One isoleucine, on a strand of the target, lies against both a strand and a helix of the starting binder. The target is adenosylmethionine decarboxylase from Gammaproteobacteria, and the binder is a 76-residue miniprotein. Every structure and outcome here is a computational prediction, and none comes from an assay.

Target sequence: MSSMGRHLIIECRGGQARLSERELETLLVAAAEGGGATILRTFFHSFGLGKGITGVVLLAESHITVHTWPECDYAAFDLFMCGDSRPEKAAEIITTACPDAVTSIRIISRERPEGVQENALRSCFSADASMNEEQPIGSPR

Starting binder: GKEYELILGLKDKPRVITITFDPSDPELIDVMIDLVEDFLAANPGFSDDERDRLLEQVKQDIEEDDGEAYYLLPIQ

Predicted starting complex, target first:
Amino acid sequence: MSSMGRHLIIECRGGQARLSERELETLLVAAAEGGGATILRTFFHSFGLGKGITGVVLLAESHITVHTWPECDYAAFDLFMCGDSRPEKAAEIITTACPDAVTSIRIISRERPEGVQENALRSCFSADASMNEEQPIGSPR
Amino acid sequence: GKEYELILGLKDKPRVITITFDPSDPELIDVMIDLVEDFLAANPGFSDDERDRLLEQVKQDIEEDDGEAYYLLPIQ
């Protein structure tokens, strides 16, 4: 199968950092629905006036998380969505919520073919440990 | 892995988006293209032809050896 899902690491400098707890929940619910995800539960915590908010939206397709630093005008979002969901649509909703935000998005495949294959090979190599001795770095297999 | 950094800004607006991804992964290229299309759709000053030309240029620049590109897009 292809990737387990796409992970979008989103950083916003702008108004997303100053959203209230209710506004953040509304935004992330809209983002999840826009991405085609099914919401299971939400949980948000405010650290106090001007101190920031942390939150999570649990999805059947994985999750969205947020943490804000209004004192730094900075908000960090983490979108992990699998299946037929559209995380790029969720990211659009989040990043366009505040018109003057400067945003950064890092796109990561959660399936790591090299890492998954290496872990499976290391399991096999643990059973075949005699084959690993004296192999130079970069040797073909 | 490898990283490619695509930076899009709108002329005379503070809106900037930076997209970082592994250019050897076709699924991530597709996600990046969708993000660029959505960013451009938020700017009514672009025709469909201008959007298509930008996307084609982005695809060509990714095939080059450089690991980054910066585009300052017209506004209005």
């Amino acid at each position: 199968m292809s990737s387990m899902g796409r992970h979008l690491i989103i950083e916003c400098r702008g108004g997303q950092a100053r959203l209230s707890e209710r506004e953040l929940e509304t935004l992330l619910v809209a983002a999840a629905e826009g991405g085609g995800a099914t919401i299971l539960r939400t949980f948000f915590h405010s650290f106090g006036l001007g101190k920031g908010i942390t939150g999570v939206v649990l999805l059947a397709e994985s999750h969205i998380t947020v943490h804000t630093w209004p004192e730094c005008d900075y908000a960090a979002f983490d979108l992990f969505m699998c299946g037929d969901s559209r995380p790029e649509k969720a990211a659009e909703i989040i990043t366009t919520a505040c018109p003057d935000a400067v945003t950064s998005i890092r796109i990561i495949s959660r399936e790591r073919p090299e890492g998954v294959q290496e872990n499976a090979l290391r399991s096999c190599f643990s059973a075949d440990a005699s084959m690993n001795e004296e192999q130079p770095i970069g040797s073909p297999r | 892995g490898k990283e490619y950094e695509l930076i899009l800004g709108l002329k005379d607006k503070p809106r900037v988006i930076t997209i970082t991804f592994d250019p050897s992964d076709p699924e991530l290229i597709d996600v990046m293209i969708d993000l660029v299309e959505d960013f451009l759709a938020a700017n009514p000053g672009f025709s469909d032809d201008e959007r298509d030309r930008l996307l084609e240029q982005v695809k060509q620049d990714i095939e080059e050896d450089d690991g980054e590109a910066y585009y300052l897009l017209p506004i209005q």

That isoleucine is the target's Ile107. The binder's second strand pairs with the target's backbone at Thr103, Ile105 and Ile107, while its first helix runs from the target's Ser2 and Ser3 to Glu88, Lys89 and Glu92. Edited residues are always the binder's, and the residues they contact are the target's. The starting binder is the current lead until a candidate improves on it.

The first candidate changes Arg15 to Tyr, in a loop where the arginine rests against Thr96. With the current lead as the baseline, the edit lowers predicted affinity. The model cannot place this candidate reliably, so no new contacts explain the result.

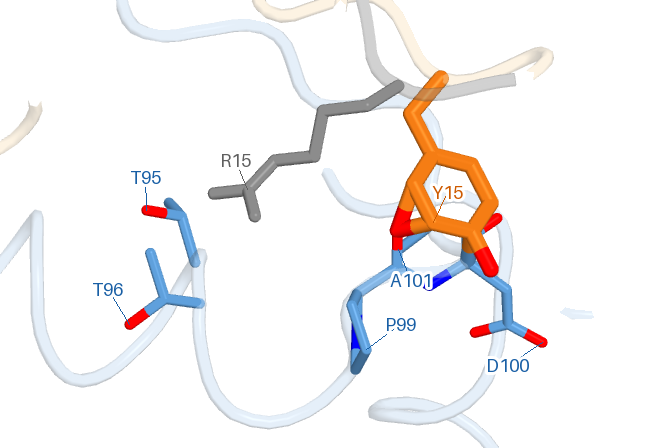
Arg15 to Tyr near Thr96 and Pro99, with the old side chain in gray, the new one in orange and target residues in blue. Dashes in these pictures mark polar contacts in a single prediction; a bond that most other predictions lack is treated as absent in the text.

Next door, Pro14 to Arg replaces a loop residue lying against Asp100. The edit is annotated as affinity-neutral in the prediction. The arginine only grazes Pro99, Asp100 and Ala101, and Arg15 leaves Thr96. A nearby acid does not guarantee a salt bridge.

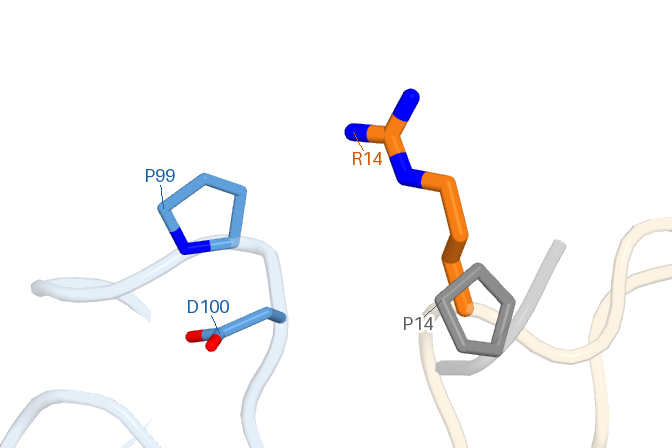
Pro14 to Arg beside the target's Pro99 and Asp100.

Pro14 to Lys puts a different cation in place of the same Asp100 contact. Basically, predicted binding goes nowhere. Lysine merely brushes Pro99 and Asp100, probably too loosely for its charge to matter. Pro14 stays for now.

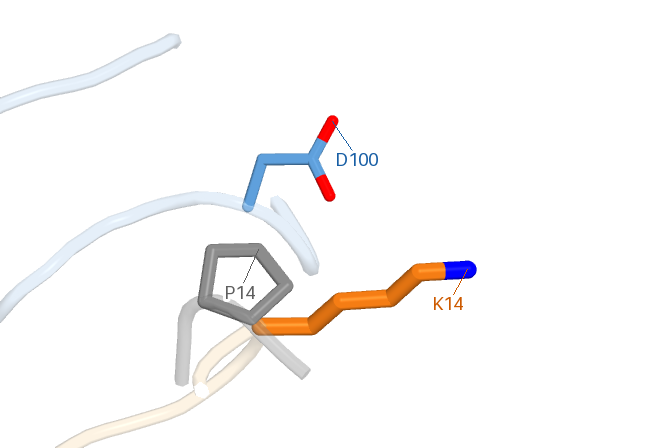
Pro14 to Lys beside the target's Asp100.

Asp38 to Thr alters a first-helix residue that forms a salt bridge with Lys89 but also presses against the like-charged Glu92. With this edit, computed affinity rises, and the candidate becomes the current lead. Threonine packs against both residues. Elsewhere, Lys13 gains a hydrogen bond to the Pro99 backbone, while Arg15 leaves Thr96 and Thr18 stops packing on Ser104. Relief from repulsion plausibly outweighs the lost salt bridge.

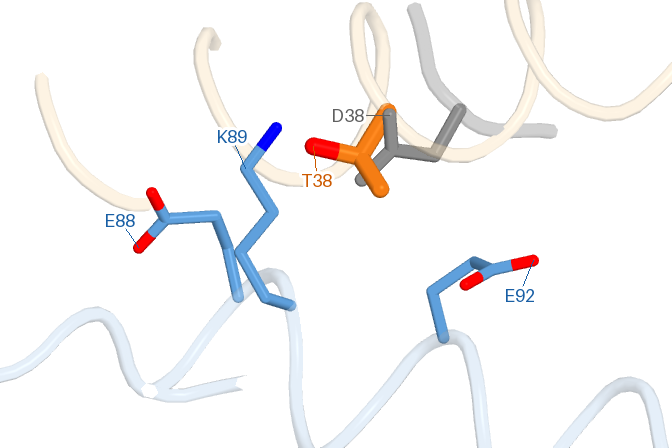
Asp38 to Thr facing the target's Glu88, Lys89 and Glu92.

One turn back, Asp34 to Trp replaces another acid lying against an acid, here Glu88. Against the current lead, it lowers predicted affinity sharply. No dependable bound arrangement emerges. The large indole may fit this charged surface poorly, and removing a like charge is evidently not enough.

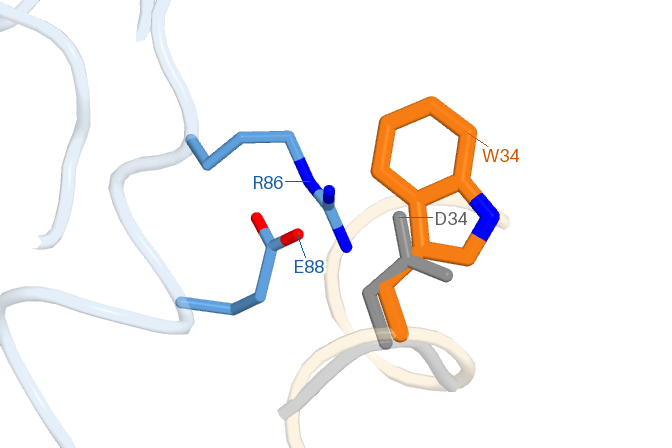
Asp34 to Trp near the target's Arg86 and Glu88.

The next candidate combines Glu3 to Lys, Val31 to Ala, Asp34 to Glu and Leu35 to Phe. Beforehand, Glu3 pairs with Arg106 from a loop. On the helix, Val31 touches Arg6 and Ile107, Asp34 touches Glu88, and Leu35 touches Glu88 and Ile105. The set is predicted to be affinity-reducing.

Lys3 holds no lasting contact, Ala31 trades Arg6 for Glu88, Glu34 adds a salt bridge with Arg86, and Phe35 extends to Ala91 and Glu92. The binder's Phe21 also leaves Ile107. The lost Arg106 pairing and disturbed packing are both plausible costs, but no single edit can be blamed.

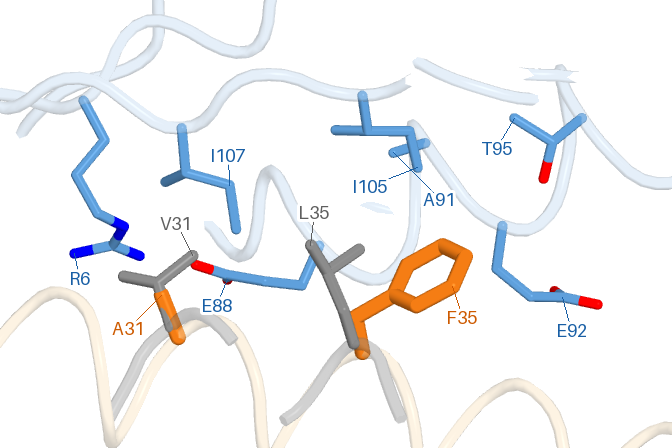
Leu35 to Phe and Val31 to Ala near the target's Glu88, Ile105 and Ile107.

Glu27 to Arg reverses a charge near the start of the helix, where the glutamate touches Ser2, hydrogen-bonds to Ser3 and pairs with Arg112. In short, it pushes predicted binding downward. Arginine finds Glu111 but gives up all those contacts. The pocket probably prefers an anion that can accept hydrogen bonds.

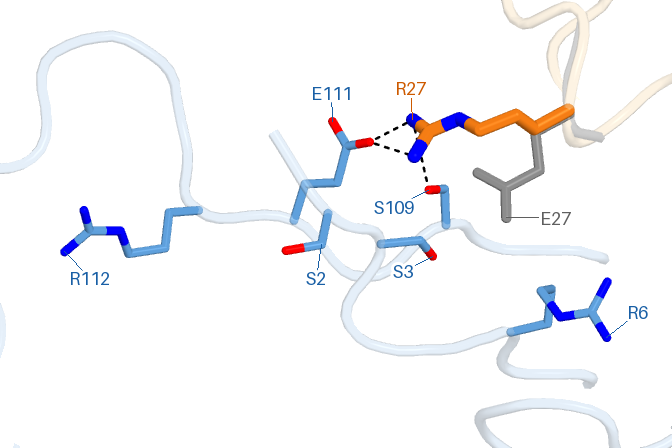
Glu27 to Arg among the target's Ser2, Ser3, Glu111 and Arg112.

Pro14 to Arg returns, now alongside Thr38, where the proline has no stable target contact. Computed affinity stays about where it was. The arginine skims Pro99 through Val102 and Lys13 loses its hydrogen bond, so this loop again seems to offer little grip.

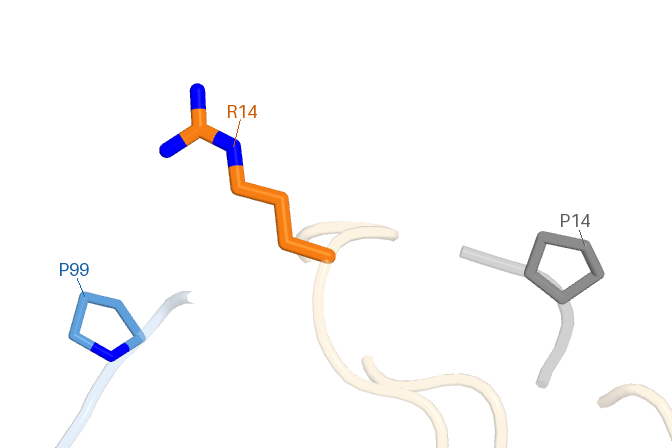
Pro14 to Arg near the target's Pro99, with the old binder laid onto the new pose.

Another candidate joins the loop edits Lys11 to Ser, Pro14 to Arg and Arg15 to Val with the helix edit Leu28 to Gln. Lys11 and Pro14 hold no contact, Arg15 grazes Val102, and Leu28 lies against Ile107, Ile108 and Ser109. Relative to the current lead, the combination raises predicted affinity, and all four edits carry forward.

Ser11 and Arg14 stay clear, Val15 packs against Pro99, and Gln28 keeps Ile107 while hydrogen-bonding to Ser109. Asp34 also gains a salt bridge with Arg6, and Phe39 reaches Ile105. Glutamine plausibly suits the border between nonpolar and polar surface, but its share is unknown. Only Arg14 has been tried alone, with little effect.

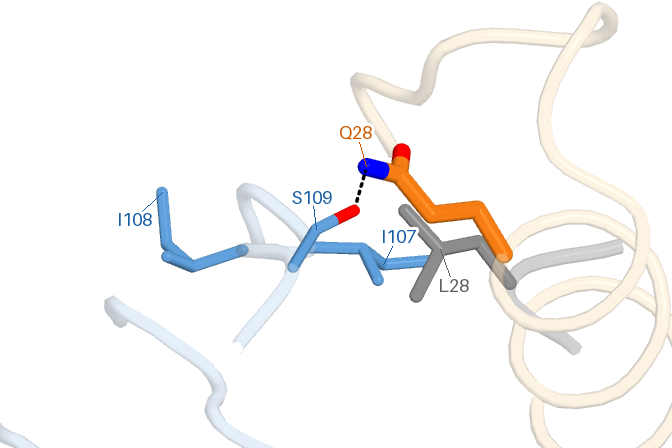
Leu28 to Gln beside the target's Ile107, Ile108 and Ser109.

Val16 to Arg changes a strand residue whose backbone bonds to Thr103. The prediction marks it affinity-neutral, and Val16 is kept. The backbone pairing extends to Ala101 and the preceding loop gains contact with Thr96, but Glu3 loses Arg106 and Val15 leaves Pro99. Gains and losses may cancel.

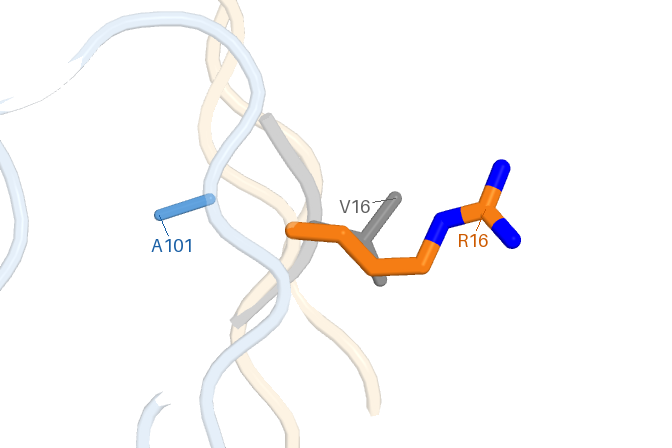
Val16 to Arg near the target's Ala101.

Leu35 to Gln makes a polar residue of one that sits against Glu88, Ile105 and Ile107. This drives predicted binding steeply downward. The model finds no trustworthy placement. An amide against those isoleucines would probably shed water without finding hydrogen-bond partners.

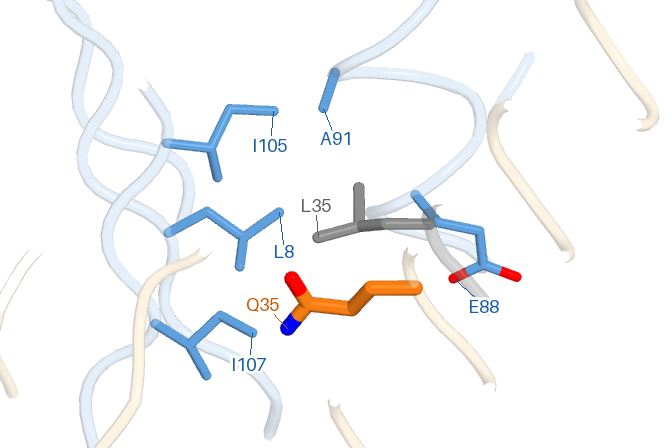
Leu35 to Gln near the target's Leu8, Ile105 and Ile107, with the variant laid onto the earlier design's pose.

Ile62 to Val trims a second-helix residue with no persistent target contact. Modelled affinity rises, and this becomes the current lead. Valine makes no steady contact either, so the interface does not explain the gain.

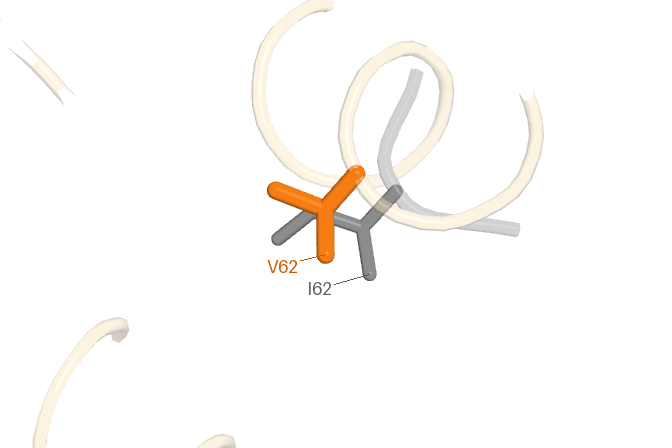
Ile62 to Val, with no target residue close enough to be drawn.

Ile19 to Val, Asp25 to Leu, Glu27 to Asp and Gln28 to Glu come together. Strand residue Ile19 touches Ile107, and loop residue Asp25 hydrogen-bonds to Ser109. Glu27 holds Ser2, Ser3 and Arg112, while Gln28 meets Ile107 and Ser109. Measured against the current lead's prediction, the group lowers computed affinity greatly.

Val19 keeps Ile107 and Glu28 adds a bond to the Ser109 backbone, but Leu25 cannot hydrogen-bond through its side chain and Asp27 retains only Ser2. The shorter acid may fail to reach Ser3 and Arg112, though no edit is isolated.

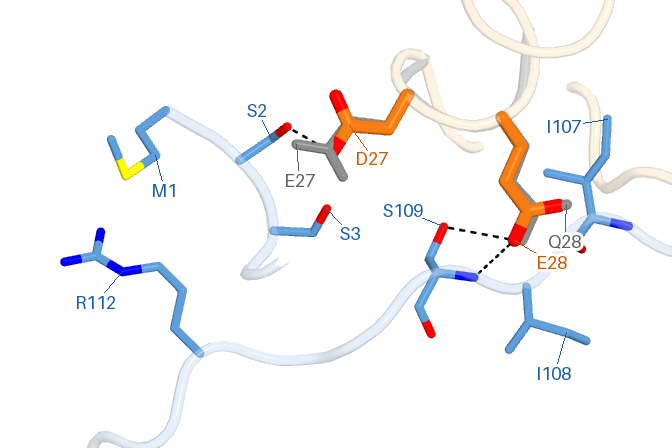
Glu27 to Asp and Gln28 to Glu near the target's Ser2, Ser3, Ser109 and Arg112.

Asp34 to Gln neutralizes an acid that now pairs with Arg6 while still lying near Glu88. The computed annotation is affinity-reducing. Glutamine keeps the Glu88 packing but loses the salt bridge. Since tryptophan also fared poorly, a small acid may suit this mixed-charge spot despite the repulsion.

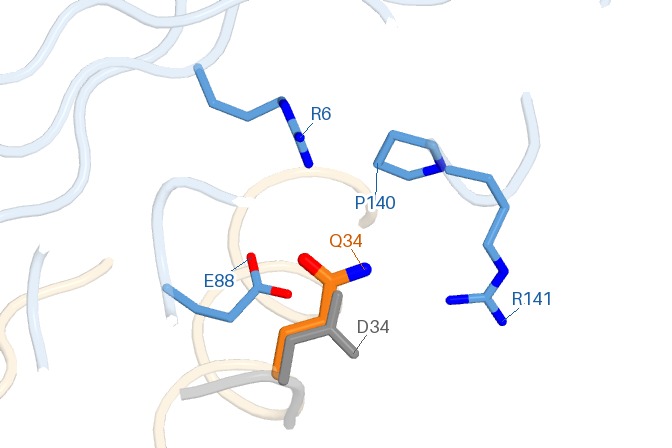
Asp34 to Gln near the target's Arg6 and Glu88.

Lys13 to Gly removes a loop side chain that only brushes Pro99. Overall, it pushes predicted binding upward, giving a new current lead. Glycine holds no contact, but Ile17 gains packing on Thr103 and Ser104, while Val15 leaves Pro99 and Val16 loses its bond to Thr103. A more flexible loop may let the strand settle differently.

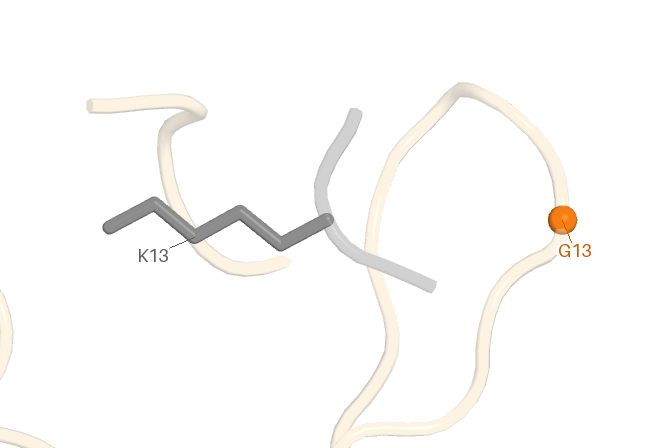
Lys13 to Gly, with the old binder laid onto the new pose and no target residue close enough to be drawn.

Val36 to Ala shrinks a first-helix residue that has no regular contact with the target. Predicted affinity falls a long way. Alanine has none either, yet Ile17 loses Thr95, Thr103 and Ser104, while Val16 regains its backbone bond. Val36 may support the fold that presents the strand.

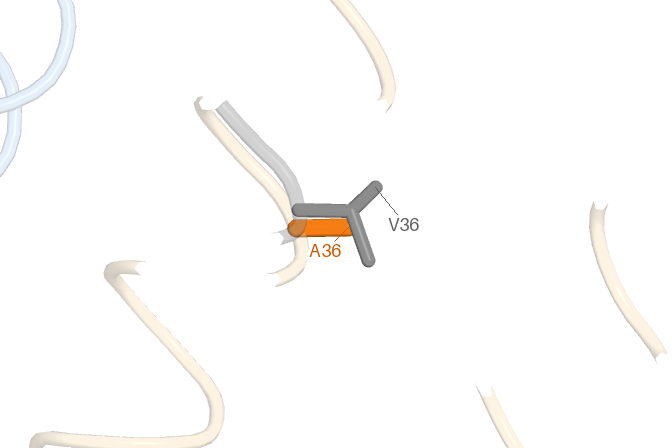
Val36 to Ala, with no target residue close enough to be drawn.

The best design is therefore the Lys13 to Gly candidate, which also carries Ser11, Arg14, Val15, Gln28, Thr38 and Val62. It is predicted to bind far better than the start, with a confidently modelled interface.

Final binder: GKEYELILGLSDGRVVITITFDPSDPEQIDVMIDLVETFLAANPGFSDDERDRLLEQVKQDVEEDDGEAYYLLPIQ

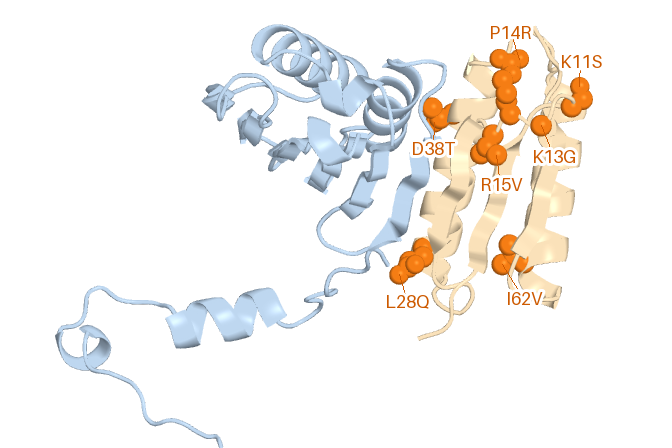
The whole final complex, with the target in pale blue, the binder in pale orange and side chains that differ from the start as orange spheres.

For this target, the predictions favor a binder strand that pairs through Thr18 and Thr20 with the target's Thr103, Ile105 and Ile107. They favor nonpolar cover over those isoleucines from the binder's Ile17, Ile19, Phe21, Val31, Phe39 and Leu35, the one tested alone. Around that patch, the preferred design has a full-length glutamate at 27 for the target's Ser3 and Arg112, Asp25 and Gln28 for Ser109, and Glu3 for Arg106, although only position 27 is tested singly. A small neutral residue is favored at 38, facing the target's Glu92. Aspartate remains the best option tried at 34, even though the final model lacks its Arg6 salt bridge.

Away from the interface, the predictions favor Gly13, Val36 and Val62, and adding a cation alone at 14 or 16 gains little. They argue against glutamine at 35, tryptophan or glutamine at 34, arginine at 27, tyrosine at 15 and alanine at 36.